Side-chain swaps in a minibinder against a Butyricimonas single-stranded DNA-binding protein

The target is a single-stranded DNA-binding protein from Butyricimonas, or possibly one domain of it. The site lies mainly on its beta strands, and the design is an 87-residue minibinder. All structures and binding outcomes reported here come from computation, and none is measured.

Target sequence: MIKVIATGNIGKDAELKQIGGNNYACFSIAITEKVKGESRTTWVDVVKHDKEGKLTPYLKKGVRVQVIGKPTTSGYMNKNGDIVSTLTIWVMNELEFQGGMKKEEGNGGGLDNIPQDDIDNLPF

Starting binder sequence: GKVIIEMELLLNGEVIASNTVEVEDSDPEEILKEILYFLRYVKLEYSDIISGIVLYQEGDNTFRVEVEPLPDYSDLEFRVRIRIRKQ

The predicted pose of the binder on its target:
Amino acid sequence: MIKVIATGNIGKDAELKQIGGNNYACFSIAITEKVKGESRTTWVDVVKHDKEGKLTPYLKKGVRVQVIGKPTTSGYMNKNGDIVSTLTIWVMNELEFQGGMKKEEGNGGGLDNIPQDDIDNLPF
Amino acid sequence: GKVIIEMELLLNGEVIASNTVEVEDSDPEEILKEILYFLRYVKLEYSDIISGIVLYQEGDNTFRVEVEPLPDYSDLEFRVRIRIRKQ
């Protein structure tokens, strides 16, 4: 069994989707790290079980969460011939709000290092 | 316009998983997103007999899917069928 832990800020409001008879909150998180003095942002997709859809409305752009779940990797070839790969975390119960909100002026955390175009071009 | 996306996983010609969604726009990005959610779900749900699923986007609304069974199940024929139609 493999589980991963990821903490990051939601890039766009989560969408409630029915997949295979089950309800899921679907969203992406931006994980920002400094590597060798440079900021890197890793995007991870999250599919959180949300049986009655009651959690999804709270998963808003800028909200910081920590999730624990089963990783899947997937890739597809887009129409330009590029390979696009994604880490998806399937979460049953382990989602925790980490405090904080979308970045405000003067705050150094959150989404301040993510270009708006990258947010608008997420796969969901 | 509304677009209906019908997605099916077939095993030896029989549907064993399906999802049908309606999107309000015919936006190719939204269509791609719905297809990817279905394929990721199938890969997770059938991970005991499927080793891989590869999606090829060949146009805005044109897709081809390859399913790789696990070696012990190489005699099984998997196919993904995607039908996109306007409402």

The site includes target K17, I19, C26, V47 and W90, along with the stretch from K70 to K79. The binder faces it chiefly with its first helix and third strand. Each trial applies its swaps to the parent sequence, the best design up to that point, and is compared with it. Swap positions always refer to the binder.

Trial 1 swaps Y to S at position 41, in the helix. Bearing this substitution, the binder is predicted to bind the target less strongly. Y41 rests against target I19 and G20, whereas the serine variant cannot be placed reliably on the target. Serine probably offers too little surface to cover this nonpolar patch. The parent sequence keeps Y41.

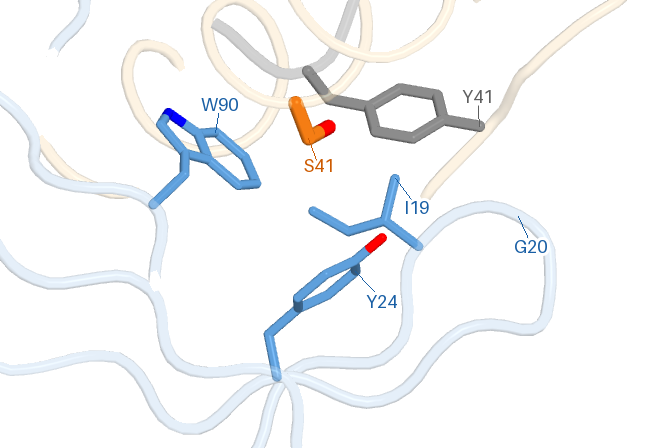
Y to S at position 41, with the old side chain in gray, the new one in orange and target I19, G20, Y24 and W90 in blue. Only one of the repeated predictions is pictured each time, with dashes for its possible hydrogen bonds; the text goes by what most predictions agree on, which may be fewer bonds.

Trial 2 swaps L to Y at position 44, further along the helix. Adding this swap should make binding tighter, according to the prediction. Both side chains lie against target K70 and W90, but an aromatic ring may cover the lysine chain and the tryptophan more fully. Nearby, binder Y41 now reaches W90, binder K43 hydrogen-bonds to the backbone of target T73, and binder S47 hydrogen-bonds to K70. Y44 is carried forward.

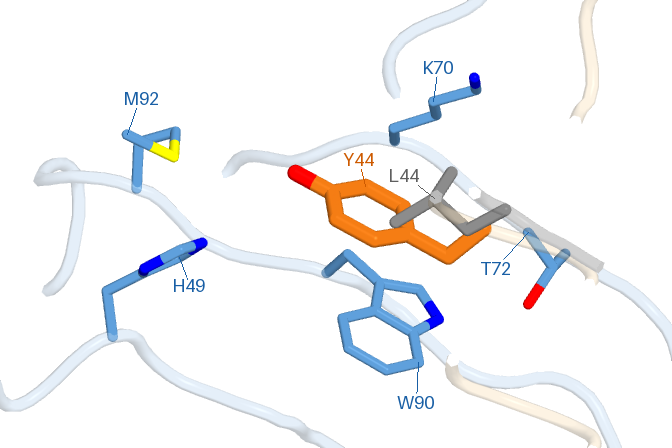
L to Y at position 44, with target H49, K70, T72, W90 and M92.

Trial 3 swaps Q to T at position 57 and G to E at position 59, both in the third strand. The computed effect on binding is strongly unfavorable. In the parent sequence, Q57 forms backbone hydrogen bonds with target M77 and K79 and touches N78 and K79, while G59 only grazes K79. The variant has no dependable modelled placement, so neither new residue can be assessed separately. Both swaps are dropped.

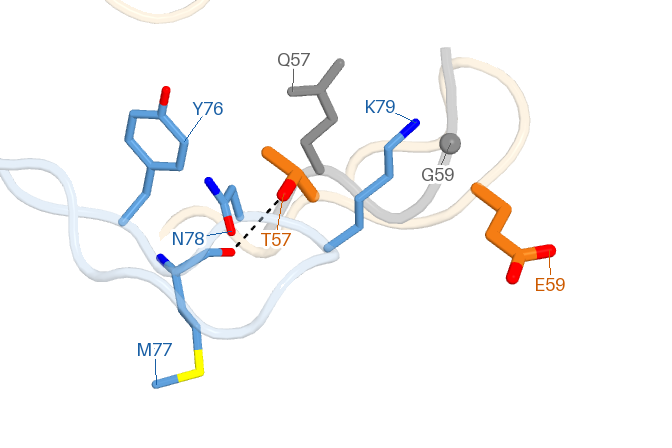
Q to T at position 57 and G to E at position 59, with target Y76, M77, N78 and K79.

Trial 4 swaps R to S at helix position 40. Against the target, this makes for a better predicted binder. Arginine forms a salt bridge with target D45. Serine gives that up, but hydrogen-bonds to target T72 and W90 and sits against the tryptophan. A small polar side chain seems to fit here better than a long, flexible, charged one. S40 joins the parent sequence.

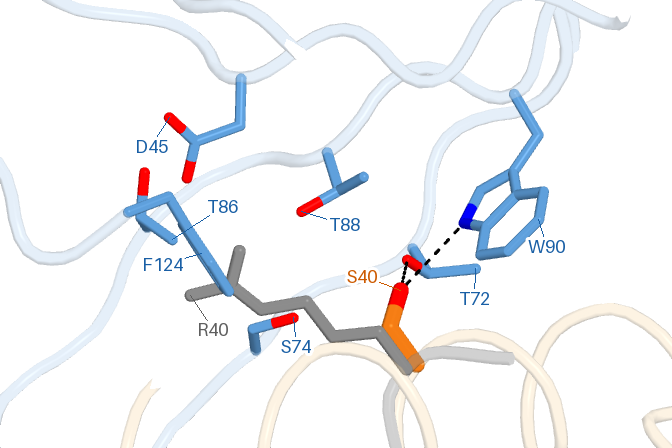
R to S at position 40, with target D45, T72, S74, T86, T88, W90 and F124.

Trial 5 swaps Q to H at position 57 and G to E at position 59, in the third strand. Benchmarked against the parent sequence, the variant places lower for predicted binding. Neither new residue holds a consistent contact, so the backbone bonds from position 57 to target M77 and K79 disappear, as does the salt bridge from binder D60 to K79. Because trial 3 also contains E59, the glutamate could be responsible in both cases, but it is never tested alone. Neither swap is kept.

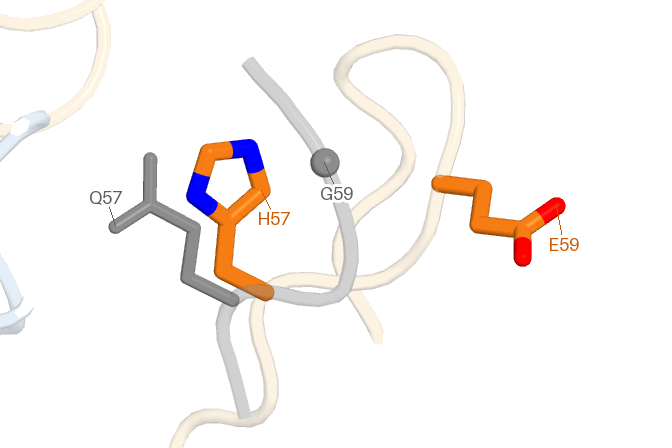
Q to H at position 57 and G to E at position 59, with the old binder overlaid on the new pose and no target residues drawn.

Trial 6 swaps L to I at helix position 32 and L to Y at strand position 55. The pair leaves the design a weaker binder in the model. Both positions still touch target Y76, but position 55 loses its backbone bond to target M77. Binder Y56 and Q57 also release M77, and Q57 leaves K79. The likely cost is looser pairing between the binder and target strands, although it cannot be assigned to one swap. Both leucines stay.

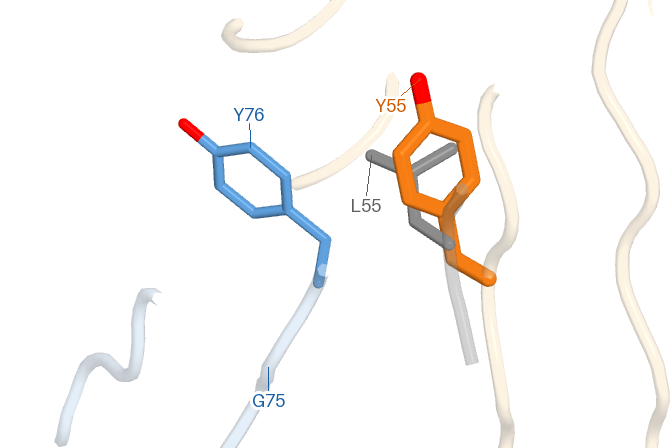
L to Y at position 55, with target G75 and Y76.

Trial 7 swaps S to D at position 18, in the second strand, and E to Y at helix position 34. With these substitutions, the binder is expected to bind much less strongly. Position 18 makes only marginal contact with target G20 in either form. At position 34, a salt bridge to target K17 becomes a hydrogen bond. Losing the charge pair plausibly hurts, though an effect of the new aspartate cannot be excluded. The parent sequence is unchanged.

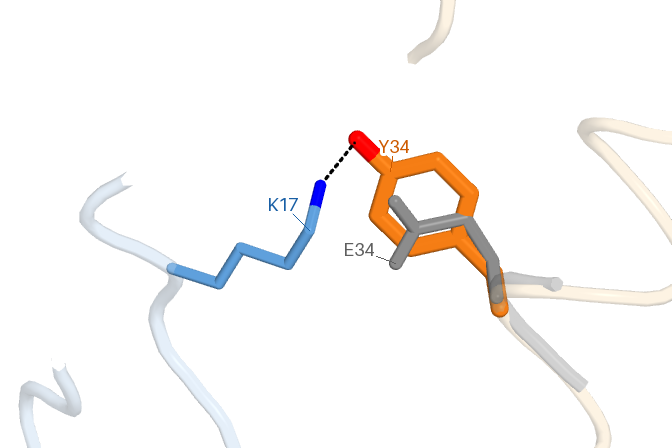
E to Y at position 34, with target K17.

Trial 8 swaps Y to V at both helix position 37 and strand position 56. Adding the two swaps is predicted to make binding weaker. Y37 spans target K17, I19, C26, V47 and F124, of which valine retains only I19 and F124. V56 also fails to maintain the contact that Y56 makes with target M77. Valine may be too short at either position or at both, and the variant is set aside.

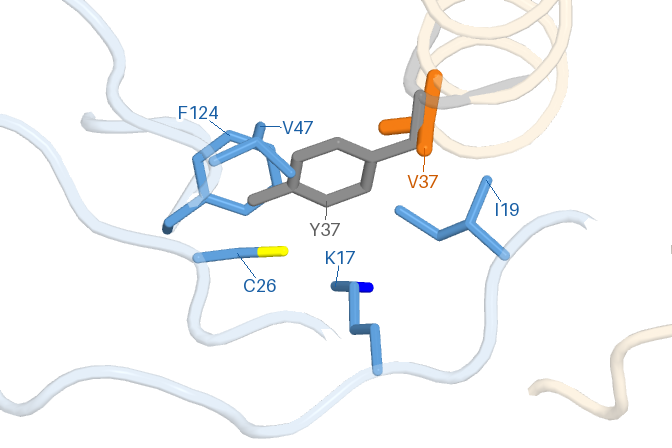
Y to V at position 37, with target K17, I19, C26, V47 and F124.

Trial 9 swaps K to H at helix position 43. Evaluated for its effect on binding, the swap receives an unfavorable prediction. Lysine hydrogen-bonds to target T73, including its backbone, whereas histidine instead leans against target T72. The shorter, stiffer side chain apparently gains too little there to offset the lost bonds. K43 remains for the next trial.

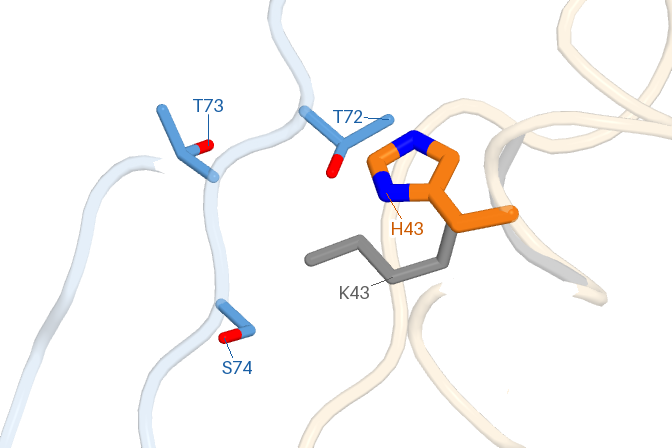
K to H at position 43, with target T72, T73 and S74.

Trial 10 swaps D to E at position 60, in the loop after the third strand. This makes for a worse modelled binder against the target. Aspartate forms a salt bridge with target K79, but glutamate finds no lasting partner. Since the charge is the same, the extra length and flexibility probably misplace the carboxylate. D60 is retained.

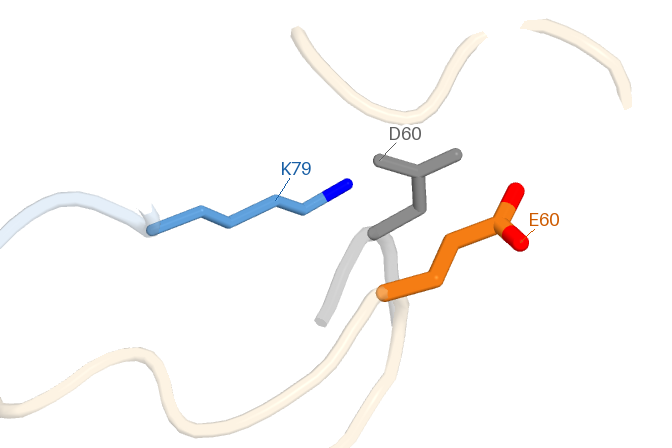
D to E at position 60, with target K79.

Trial 11 swaps E to D at position 34 and K to M at position 43, both in the helix. Compared with the parent sequence, the variant comes out higher for predicted binding. D34 preserves the salt bridge to target K17, and M43 trades the hydrogen bonds to target T73 for contact with T72. Binder E30 also comes near the similarly charged target E15. Histidine makes the same trade as methionine in trial 9 with the opposite result, so the contacts alone do not explain the gain. A better nonpolar fit by methionine or a better placed charge at position 34 could account for it. Both swaps are carried forward.

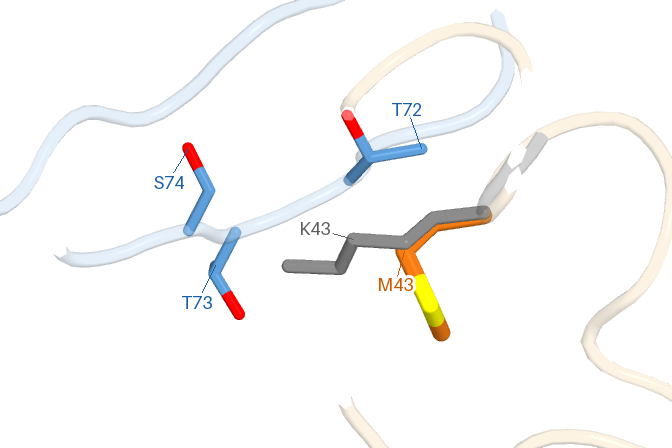
K to M at position 43, with target T72, T73 and S74.

Trial 12 swaps L to H at position 55, in the third strand. The swap leaves the design a much weaker predicted binder. Histidine still touches target Y76 but loses the backbone bond to target M77. Binder Y56 and Q57 lose their hold on M77 too, and the salt bridge from binder K33 to target E15 breaks. This single swap suggests that a polar ring beside Y76 unsettles the strand pairing. L55 stays.

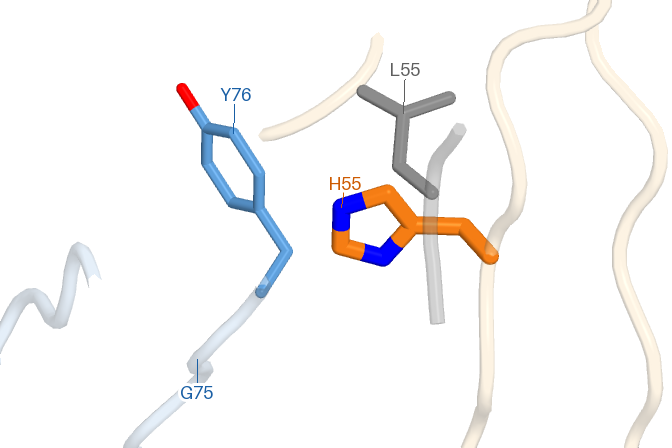
L to H at position 55, with target G75 and Y76.

Trial 13 swaps L to F at helix position 32 and L to V at strand position 55. Bearing both, the binder is computed to bind far less strongly. F32 remains against target Y76. V55 forms backbone bonds with target G75 and M77 but no longer touches Y76, and binder K33 loses its salt bridge to target E15. Backbone pairing alone therefore appears insufficient, and the loss could reflect poorer cover of Y76, crowding by F32, or both. The swaps are discarded.

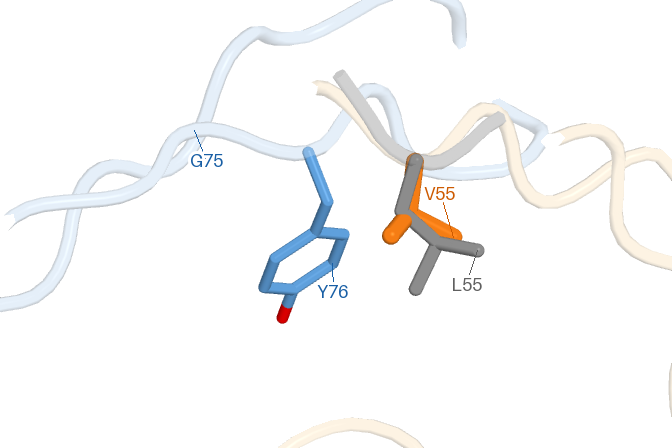
L to V at position 55, with target G75 and Y76.

Trial 14 swaps Y to L at helix position 37. The model indicates that adding this swap should make binding tighter. Leucine keeps target K17, C26 and V47 and exchanges I19 for W90, while binder F38 takes over I19. Binder I53 gains a backbone bond to target G75, and binder Q57 a hydrogen bond to target Y76. Lost are the hydrogen bond from binder N19 to target G20 and the salt bridge from binder K33 to target E15. Leucine may let the helix settle more closely than tyrosine does, while reaching further than the valine of trial 8. L37 enters the parent sequence.

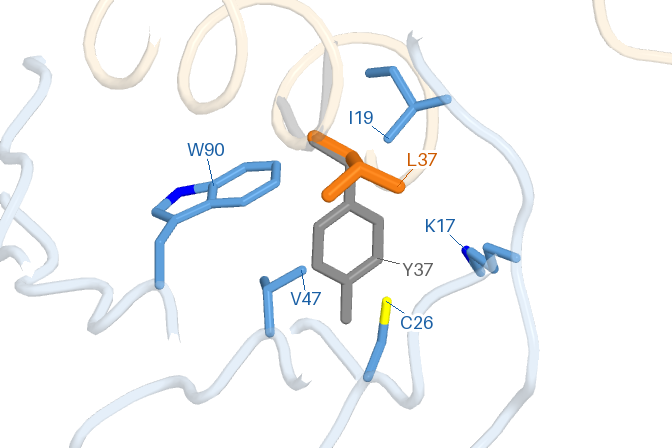
Y to L at position 37, with target K17, I19, C26, V47 and W90.

Trial 15 swaps S to N at helix position 40. The predicted effect on binding is unfavorable. Asparagine still touches target W90 and hydrogen-bonds to T72, but its bond to W90 is replaced by one to target S74. Binder L37 leaves W90 and touches target F124, and the bonds newly gained by binder I53 and Q57 disappear. Taken with the arginine comparison, this suggests little room for anything larger than serine. S40 is kept.

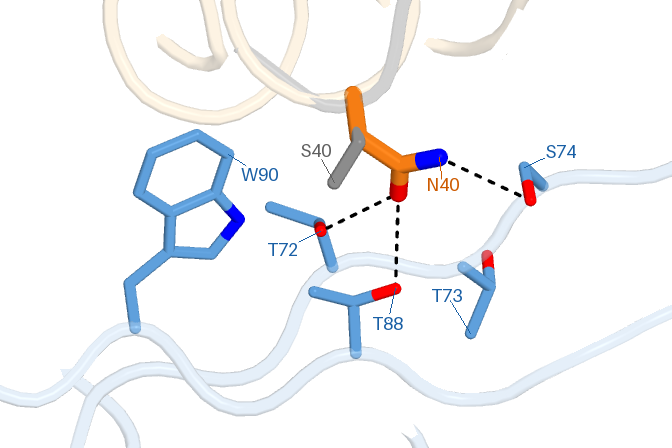
S to N at position 40, with target T72, T73, S74, T88 and W90.

Trial 16 swaps L to R at helix position 36 and V to M at strand position 54. Together they make for a better binder in the prediction. R36 keeps leucine's contact with target Y76 and adds a hydrogen bond to target T86. Valine touches only target G75, whereas M54 extends over G75, Y76, M77 and I83. Both longer side chains reach new partners, so either may contribute. Both are carried forward.

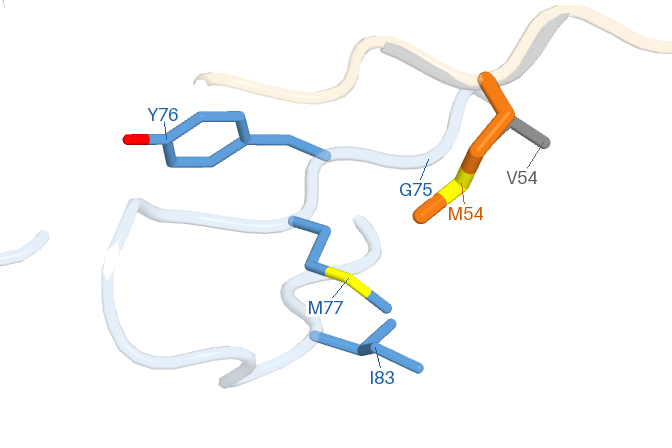
V to M at position 54, with target G75, Y76, M77 and I83.

Trial 17 swaps E to R at helix position 30 and L to K at loop position 76. Benchmarked against the parent sequence, the variant is about equal in predicted binding. R30 turns an unfavorable charge pairing with target E15 into a salt bridge, but lies near the positive target K17. Binder position 76 stays out of regular contact. Binder L37 shifts from target V47 and W90 to I19, which binder F38 releases. Gains and losses may cancel, and the parent sequence stands.

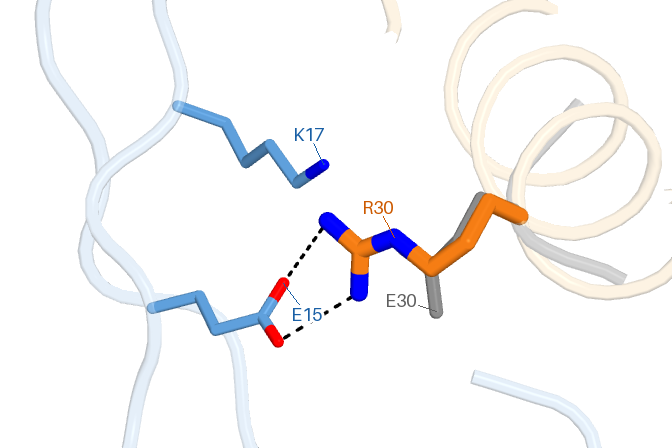
E to R at position 30, with target E15 and K17.

Trial 18 swaps E to F at helix position 30 and L to F at strand position 55. These leave the design a weaker binder by computation. F30 removes the negative charge near target E15 but finds no stable contact. F55 preserves the backbone bonds to target G75 and M77 and the contact with Y76. Binder M54 loses M77, and binder K33 moves away from the positive target K12. The ring at position 55 may displace its neighbor, but the contacts give no clear cause. Neither swap is adopted.

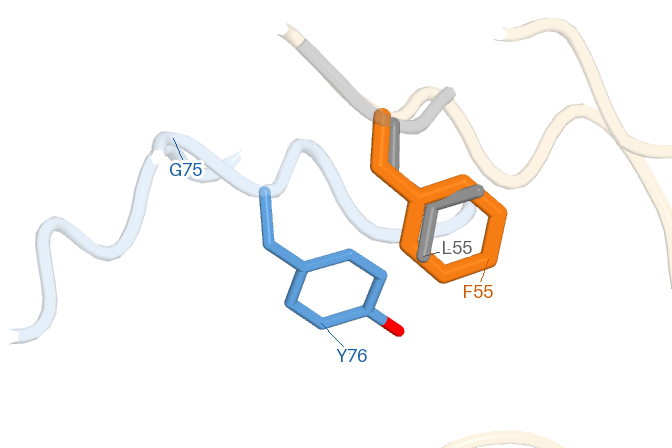
L to F at position 55, with target G75 and Y76.

Trial 19 swaps I to V at strand position 53 and D to G at loop position 75. With both substitutions, the binder is predicted to bind with essentially unchanged strength. V53 keeps the bond to target G75, which uses backbone atoms and so plausibly tolerates a similar side chain. Binder position 75 has no persistent target contact in either form. The parent sequence is retained.

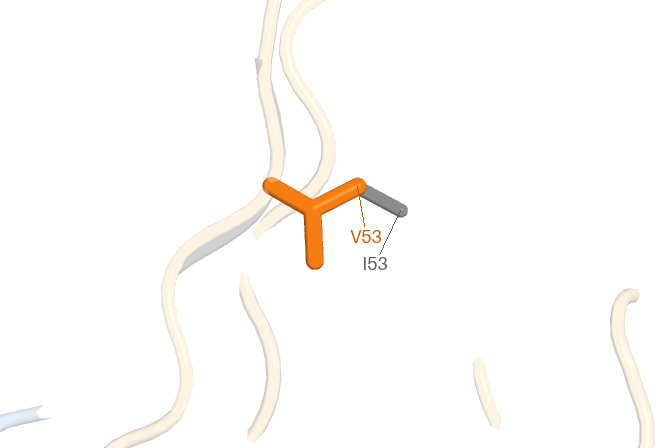
I to V at position 53, with no target residues drawn.

The best design overall is that of trial 16, which differs from the start by D34, R36, L37, S40, M43, Y44 and M54. Its predicted binding is far better than that of the starting design, and its interface is modelled with confidence.

Final binder sequence: GKVIIEMELLLNGEVIASNTVEVEDSDPEEILKDIRLFLSYVMYEYSDIISGIMLYQEGDNTFRVEVEPLPDYSDLEFRVRIRIRKQ

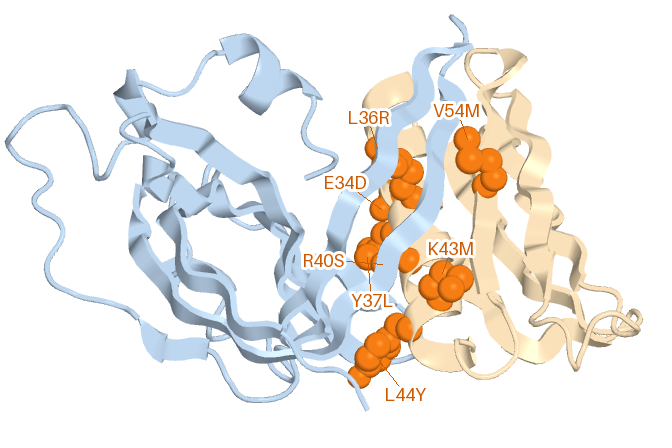
The final complex, with the target in pale blue, the binder in pale orange and side chains that differ from the start as orange spheres.

For this target, the predictions favor a helix fitted closely around target W90. On the binder, that means a medium nonpolar leucine at position 37, a small hydrogen-bonding serine at 40, and aromatic tyrosines at 41 and 44, which also cover target I19 and K70, respectively. They favor negative charges facing target K17 and K79, from binder position 34 and from aspartate specifically at 60. Binder M43, R36 and M54 contact target T72, T86 and I83, respectively, though each is supported only as part of a paired swap.

The predictions also favor backbone pairing of binder positions 53 to 57 with target G75 to M77, with binder L32 and L55 against target Y76. Every variant that replaces L55 fares worse, although only histidine is tested alone. The computed results further argue against arginine or asparagine at binder position 40, serine at 41 and histidine at 43. Less certainly, because they come in pairs, they argue against tyrosine at 34, valine at 37 or 56, and changing Q57 together with G59.